The target is a BolA family transcriptional regulator from unclassified Pelagibacteraceae.

Target sequence: MINCMNLEKIKNLLINISQFEIIKIIDNSSSHASHKGVQGLLNNLTHVEIHVKNPNNLNRLDIHRQIYNNLNSEIELGLHSIEIKILKN

Starting nanobody, numbered sequentially along the chain: QVQLQESGGGLVQPGGSLRLSCAASGRTDNIIMMSWFRQAPGKEREFVAVALGYSSTTFYADSVQGRFTVSRDDAKNTVYLQMNSLKPEDTAVYYCAIDRLVSDSSSYRYWGQGTQVTVSS

Modelled complex:
């Protein structure tokens, strides 16, 4: 339940991105729950993996910047690992 | 506000190495990118390398790929540029830049003052 709400929150924060496509969002927080930096924050999103397609050949740094900018509120709440995979078109 | 101080520049022979450092102070939370740029005389400033703040991912300009390595020490809020196999065309003022999240959906870029690197026999 809580992880589903966290993923939906991330999806909604990224919904207005139009220059590239968000394909998949994976919450990896539970796989890292025993990590010292995240223990005790199991109900908070700490680690996320985002898969994107870049059909318009946007600069890779701009993809990262747009995602980081839109996730600022989650970063302030403890999100500190954002892995972005740019999938083959 | 973020203040940036570059160091480590100097004169070096072709094929030599230098390591640049850039220490950030002030508001250093929420740094999303730590980057190096350079500007040669008579040319526009160009991107060199970037270390991302929330992953281990780095990116390099094609002209330095395989010769330069960017890294960061988050405990010291410092980004480094290890420059190996230096060439005369690497001669430039090297600038540190940091992107910091400042509000909803935005970030602000801060620049250092630059450090001179001269590659010459």
């Amino acid at each position: 339940m809580i992880n589903c709400m966290n993923l939906e929150k991330i999806k909604n924060l990224l919904i207005n991105i139009s220059q590239f496509e968000i394909i998949k969002i994976i919450d990896n927080s539970s796989s890292h729950a025993s990590h010292k930096g995240v223990q005790g924050l199991l109900n908070n999103l700490t680690h996320v993996e985002i898969h994107v397609k870049n059909p318009n050949n946007l600069n890779r740094l701009d993809i990262h910047r747009q995602i980081y900018n839109n996730l600022n509120s989650e970063i302030e709440l403890g999100l500190h690992s954002i892995e972005i995979k740019i999938l083959k078109n | 506000q973020v203040q940036l101080q570059e160091s480590g520049g100097g004169l070096v022979q072709p094929g030599g190495s230098l390591r640049l450092s850039c220490a950030a102070s002030g508001r250093t939370d929420n740094i999303i990118m730590m980057s190096w740029f350079r500007q040669a005389p008579g040319k526009e400033r160009e991107f060199v390398a970037v270390a991302l703040g929330y992953s281990s991912t780095t990116f390099y300009a094609d002209s330095v790929q395989g010769r330069f390595t960017v890294s960061r020490d988050d405990a010291k809020n410092t980004v480094y540029l290890q420059m190996n196999s230096l060439k005369p065309e690497d001669t430039a003022v090297y600038y540190c830049a940091i992107d910091r999240l400042v509000s909803d959906s935005s970030s602000y870029r801060y620049w250092g003052q630059g450090t001179q690197v001269t590659v010459s026999s």

All structures and binding effects described here are computed, not measured.

## Candidate 1

What happens when the binder's isoleucine 32 (CDR1) is changed to tyrosine and phenylalanine 59 (CDR2) to alanine?

Prediction: Affinity falls sharply against the incumbent, the best design so far and here the starting nanobody. Ile32 rests against target Tyr68, while Phe59 covers target Arg60, Leu61 and His64. The candidate cannot be placed reliably. Alanine probably gives up too much surface, though Tyr32 may also contribute.

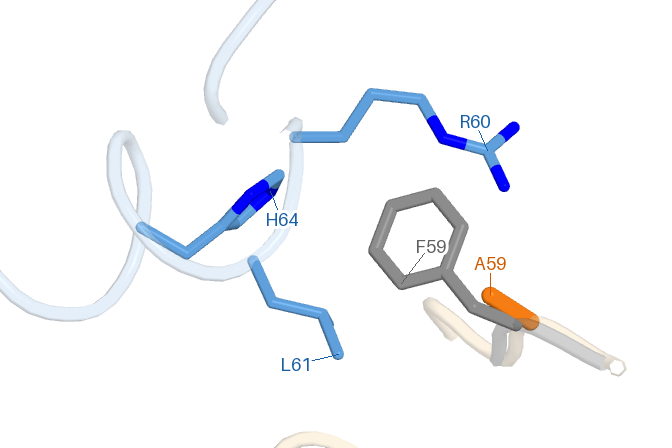
Phenylalanine 59 to alanine, overlaid on the earlier pose near Arg60, Leu61 and His64, with the old side chain gray, the new one orange and target residues blue. Here and below, any dashes link polar atoms that lie close in one sampled model; only those that persist from model to model count as bonds in the text.

## Candidate 2

What does changing serine 106 to glycine in CDR3 do?

Prediction: The candidate ranks lower. Ser106 only grazes target Asn69, and the glycine version has no dependable pose, so contacts do not explain the drop.

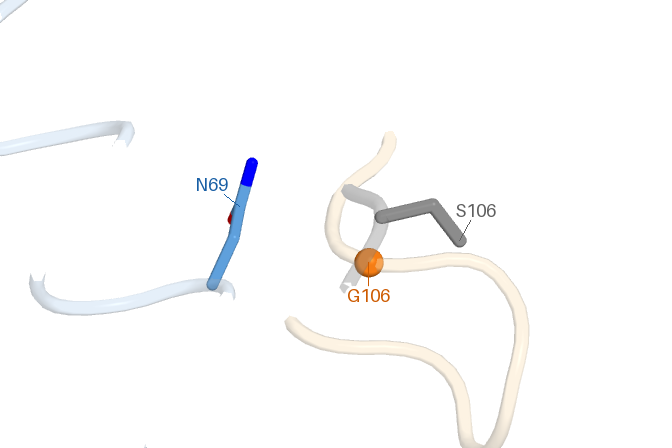
Serine 106 to glycine beside target Asn69.

## Candidate 3

What if serine 106 to glycine is combined with asparagine 30 to arginine in CDR1?

Prediction: Affinity rises, and this becomes the incumbent with both changes. Asn30 hardly reached target Ile75 and Glu76, whereas the longer, positive Arg30 lies against Glu76 and forms a salt bridge with it. Gly106 only brushes target Asn69 and was unfavorable alone, so the gain likely comes from arginine.

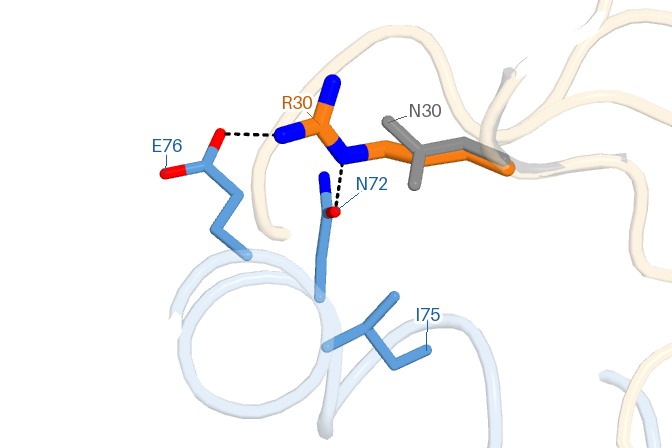
Asparagine 30 to arginine near target Asn72, Ile75 and Glu76.

## Candidate 4

How do methionine 33 to phenylalanine in CDR1 and leucine 52 to proline in CDR2 fare together?

Prediction: The modelled interaction gets much weaker. Met33 sits against target Leu61, His64 and Arg65, and Leu52 against His64. No reliable pose emerges. Proline restricts the backbone and could distort CDR2, but this pair alone cannot separate the two effects.

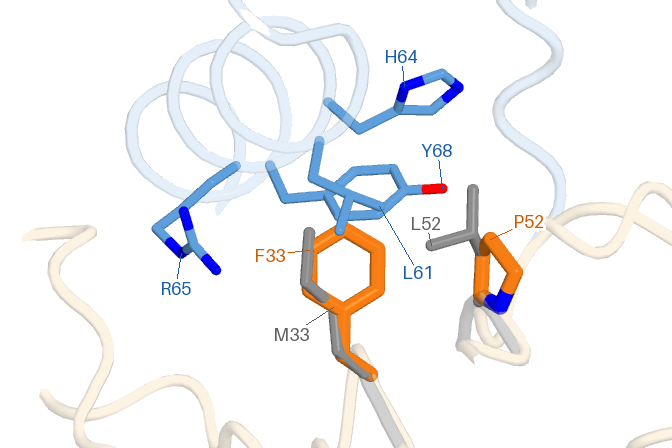
Methionine 33 to phenylalanine and leucine 52 to proline, overlaid on the earlier pose near target Leu61, His64, Arg65 and Tyr68.

## Candidate 5

What follows from tyrosine 54 to threonine in CDR2, with aspartate 104 to serine in CDR3?

Prediction: Affinity decreases greatly. Tyr54 contacts target Tyr68, Ile75, His80 and Ile82, and forms a backbone hydrogen bond with Ile82. The smaller Thr54 touches and hydrogen-bonds only to Tyr68, and binder Met33 loses target His64. Position 104 is marginal before and after, so the missing ring is the likelier cause.

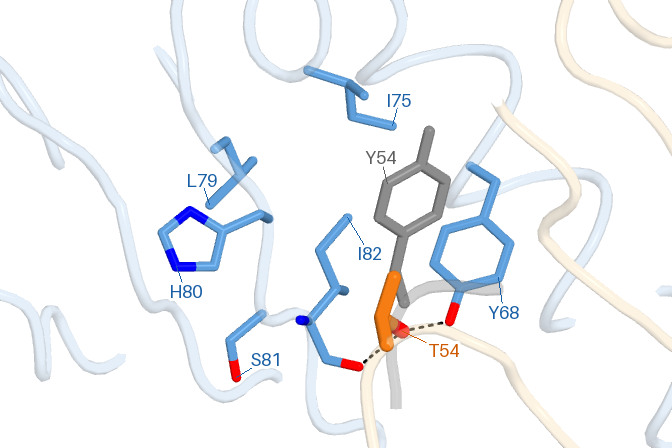
Tyrosine 54 to threonine near target Tyr68, Ile75, His80 and Ile82.

## Candidate 6

And if aspartate 104 to serine is paired with leucine 52 to serine?

Prediction: This ranks far lower, with no trustworthy pose. A small, polar serine probably cannot replace leucine's nonpolar contact with target His64. Asp104 only skims target Asn69 and Asn72, but its replacement may also matter.

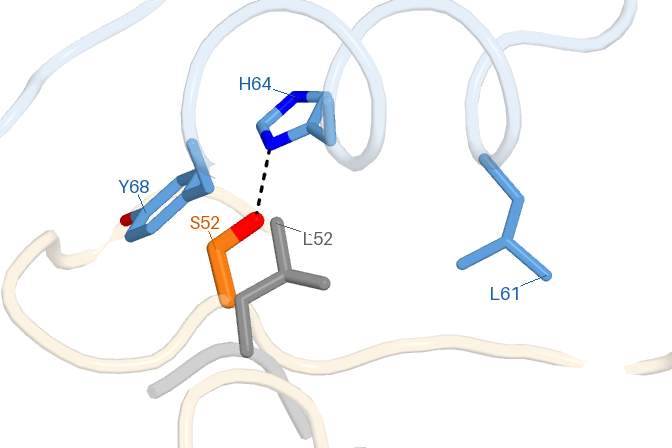
Leucine 52 to serine near target Leu61, His64 and Tyr68.

## Candidate 7

What is the effect of leucine 101 to phenylalanine in CDR3?

Prediction: The effect is strongly negative. Leu101 meets target Asn69 and Asn72, while Phe101 keeps only Asn72 and the pose shifts. In the binder, Gly53 and Ser55 gain hydrogen bonds to target Tyr68 and Thr57 reaches target His64, but Met33 loses target Leu61, His64 and Arg65. The rigid ring seems to fit poorly, displacing the binder at a cost the new contacts do not repay.

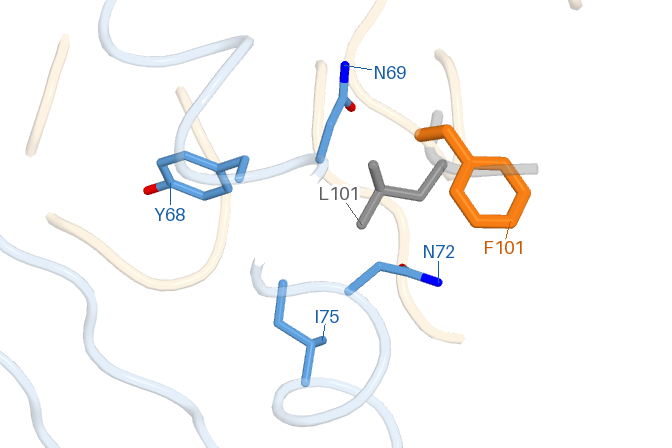
Leucine 101 to phenylalanine near target Tyr68, Asn69, Asn72 and Ile75.

## Candidate 8

How does the binder respond to leucine 52 to valine plus leucine 101 to valine?

Prediction: The modelled interaction gets far weaker, and the pose is uncertain. Valine is nonpolar but shorter than leucine, so it may fall short of target His64 from position 52, of target Asn69 and Asn72 from position 101, or both.

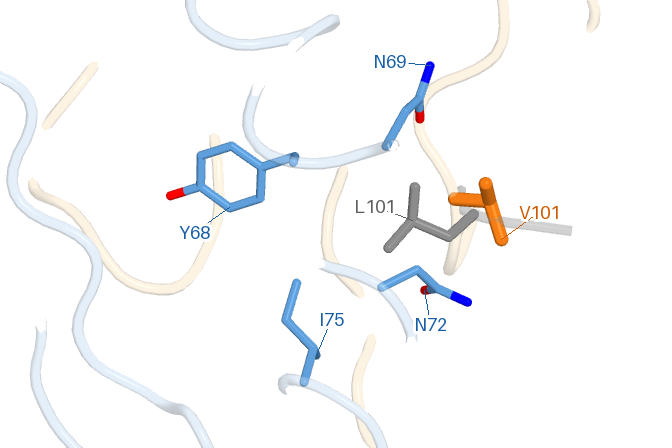
Leucine 101 to valine near target Tyr68, Asn69, Asn72 and Ile75.

## Candidate 9

What comes of changing tyrosine 54 to aspartate?

Prediction: Affinity falls steeply, and no pose is dependable. Aspartate puts a short, charged group where the ring met target Tyr68, Ile75, His80 and Ile82. This single change suggests that the largely nonpolar patch needs broad coverage.

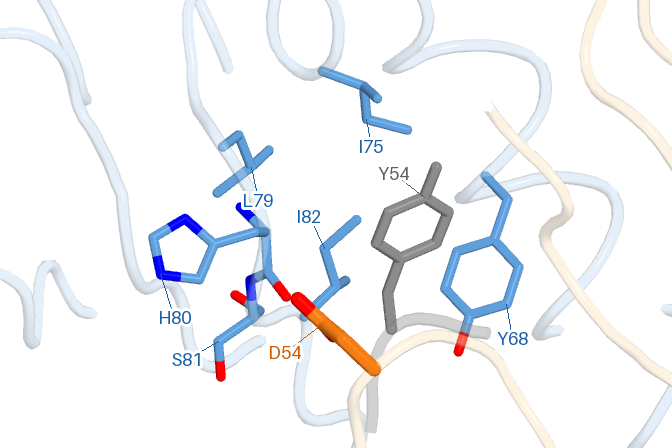
Tyrosine 54 to aspartate, overlaid on the earlier pose near target Tyr68, Ile75, His80 and Ile82.

## Candidate 10

Where do phenylalanine 59 to leucine and serine 103 to threonine, in CDR3, leave the design?

Prediction: It ranks lower. Leu59 retains target Arg60 and Leu61 but loses His64. Position 103 keeps its backbone hydrogen bond to target Asn72, and binder Ser55 gains a hydrogen bond to target Glu83. Losing the ring at 59 is a plausible cause, though it is not isolated.

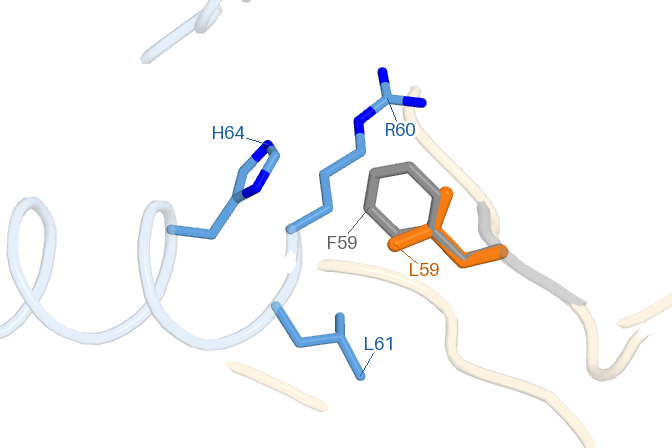
Phenylalanine 59 to leucine near target Arg60, Leu61 and His64.

## Candidate 11

What about leucine 101 to arginine with arginine 109 to asparagine, both in CDR3?

Prediction: Affinity decreases. Arg101 keeps target Asn72 and forms a salt bridge with Glu76, but loses Asn69. Asn109 removes a positive charge near target Arg65 and makes no lasting contact. The charges look better matched, so leucine's fit may matter more, although either change could be responsible.

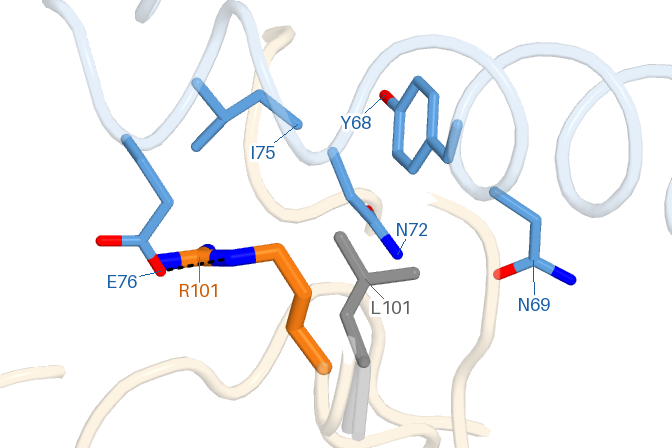
Leucine 101 to arginine near target Asn69, Asn72 and Glu76.

## Candidate 12

How does tyrosine 54 to proline perform alongside phenylalanine 59 to isoleucine?

Prediction: The effect is heavily negative, and the binder cannot be positioned with confidence. Two rings disappear, one from the patch around target Ile82 and one from target Arg60, Leu61 and His64. Proline may also disturb the backbone pairing with Ile82.

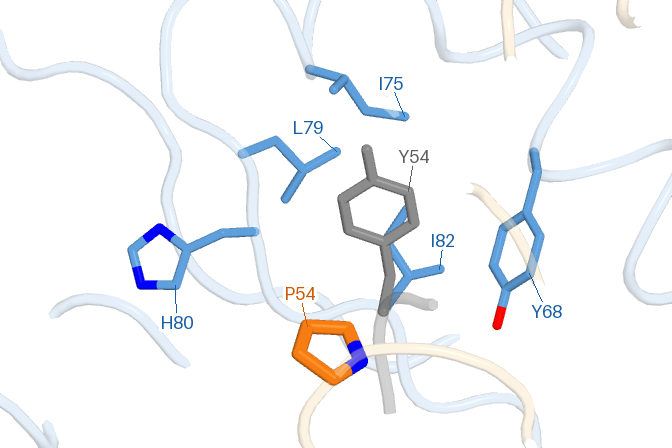
Tyrosine 54 to proline, overlaid on the earlier pose near target Tyr68, Ile75, His80 and Ile82.

## Candidate 13

What results from methionine 33 to phenylalanine with leucine 52 to methionine?

Prediction: The modelled interaction gets stronger, and both changes enter the incumbent. Phe33 keeps target Leu61, His64 and Arg65 and adds Tyr68. The flexible Met52 keeps His64 and also reaches Tyr68. Binder Leu101 now touches that tyrosine too, while framework Phe47 loses target Leu61.

Fuller nonpolar enclosure of Tyr68 may explain the gain, though neither change can claim it alone. Candidate 4 differs only at position 52, which points to proline as the difficulty there.

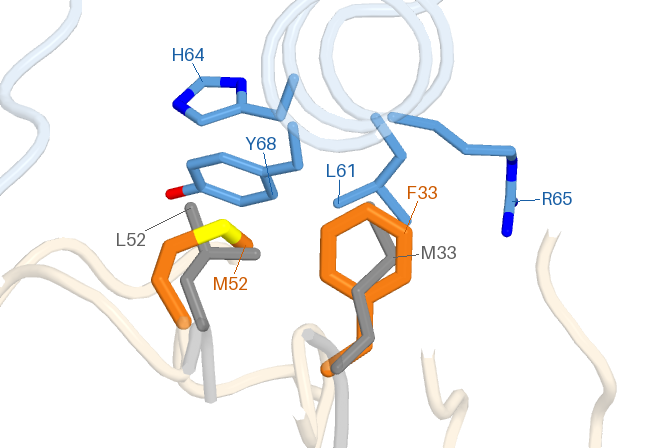
Methionine 33 to phenylalanine and leucine 52 to methionine near target Leu61, His64, Arg65 and Tyr68.

## Candidate 14

What do isoleucine 32 to threonine and phenylalanine 59 to methionine do?

Prediction: Affinity falls. Thr32 still meets target Tyr68, and Met59 still spans target Arg60, Leu61 and His64. Binder Phe47 regains Leu61 and binder Gly53 forms a backbone hydrogen bond to Tyr68, but binder Leu101 loses target Tyr68 and Asn69. The same neighbors can evidently be reached with a poorer fit, and the responsible change is unclear.

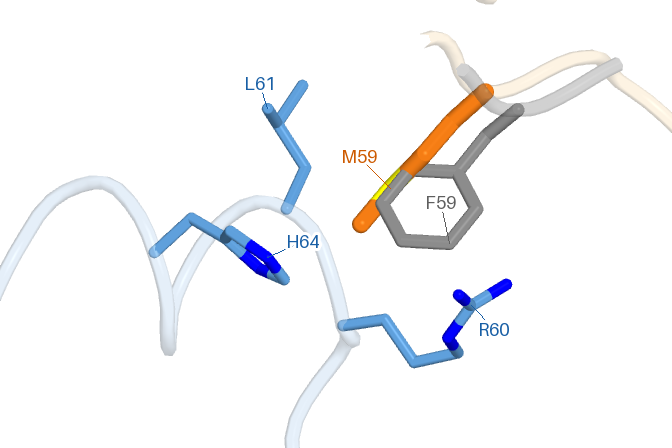
Phenylalanine 59 to methionine near target Arg60, Leu61 and His64.

## Candidate 15

How does the design fare with phenylalanine 33 to glutamine and glycine 106 to tyrosine?

Prediction: It ranks much lower and lacks a reliable pose. Polar glutamine may be a poor substitute for the ring against target Leu61, His64, Arg65 and Tyr68. Tyrosine could also crowd CDR3 where glycine only brushed target Asn69.

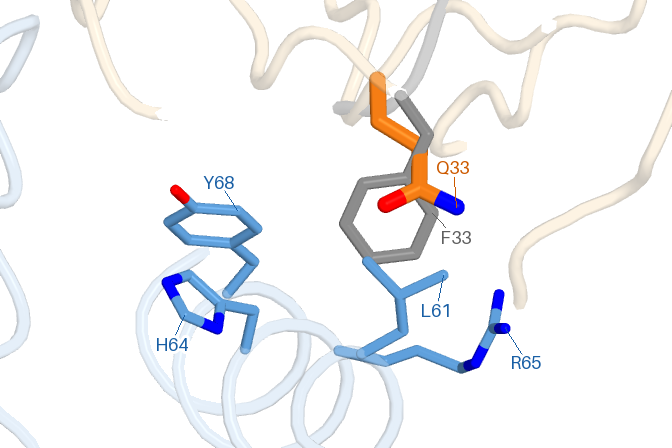
Phenylalanine 33 to glutamine, overlaid on the earlier pose near target Leu61, His64, Arg65 and Tyr68.

## Candidate 16

What happens on changing aspartate 99 to glutamate in CDR3?

Prediction: Affinity increases, making this the incumbent. Both residues form a salt bridge with target Arg65, so the contacts alone do not explain the gain. Glutamate's extra methylene may allow better geometry.

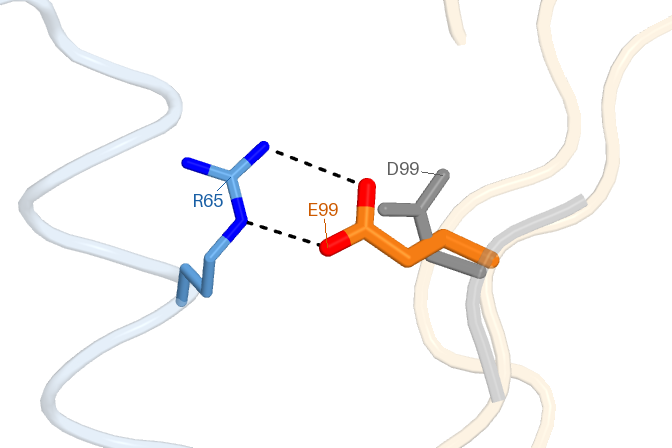
Aspartate 99 to glutamate beside target Arg65.

## The resulting design

Candidate 16 is the best overall, carrying Arg30, Phe33, Met52, Glu99 and Gly106. It ranks far higher than the starting nanobody in predicted affinity, and its modelled interface is moderately confident.

Final sequence: QVQLQESGGGLVQPGGSLRLSCAASGRTDRIIFMSWFRQAPGKEREFVAVAMGYSSTTFYADSVQGRFTVSRDDAKNTVYLQMNSLKPEDTAVYYCAIERLVSDSGSYRYWGQGTQVTVSS

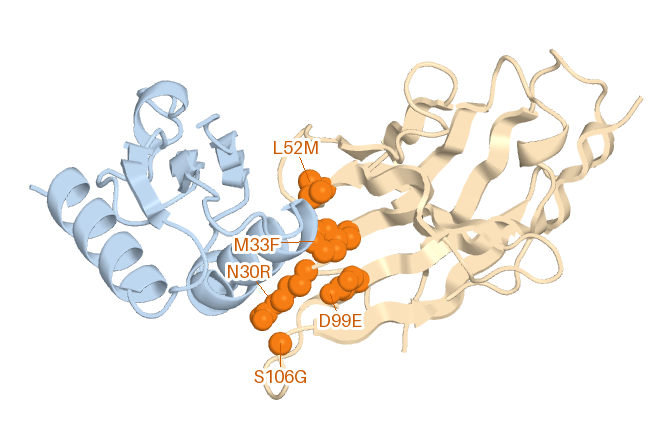
The whole final complex, with the target pale blue, the binder pale orange and side chains that differ from the start as orange spheres.

## What the target wants

The predictions favor large nonpolar side chains over the target's helical surface around Leu61, His64 and Tyr68. The binder supplies these with Phe33, Met52 and Phe59, supported by Ile32 and Val50. Binder Tyr54 extends the coverage to target Ile75, His80 and Ile82 and pairs with the Ile82 backbone. At binder position 101, leucine appears to suit target Tyr68, Asn69 and Asn72 best among the residues tried.

The predictions also favor long, oppositely charged partners for two target residues: binder Arg30 for Glu76 and binder Glu99 for Arg65.

They argue against a ring at binder position 101 and aspartate at 54. Less certainly, since these came in pairs, they disfavor proline at 52 or 54, short side chains at those positions or 101, glutamine at 33 and loss of the ring at 59. A new hydrogen bond or salt bridge does not appear to compensate for lost nonpolar fit.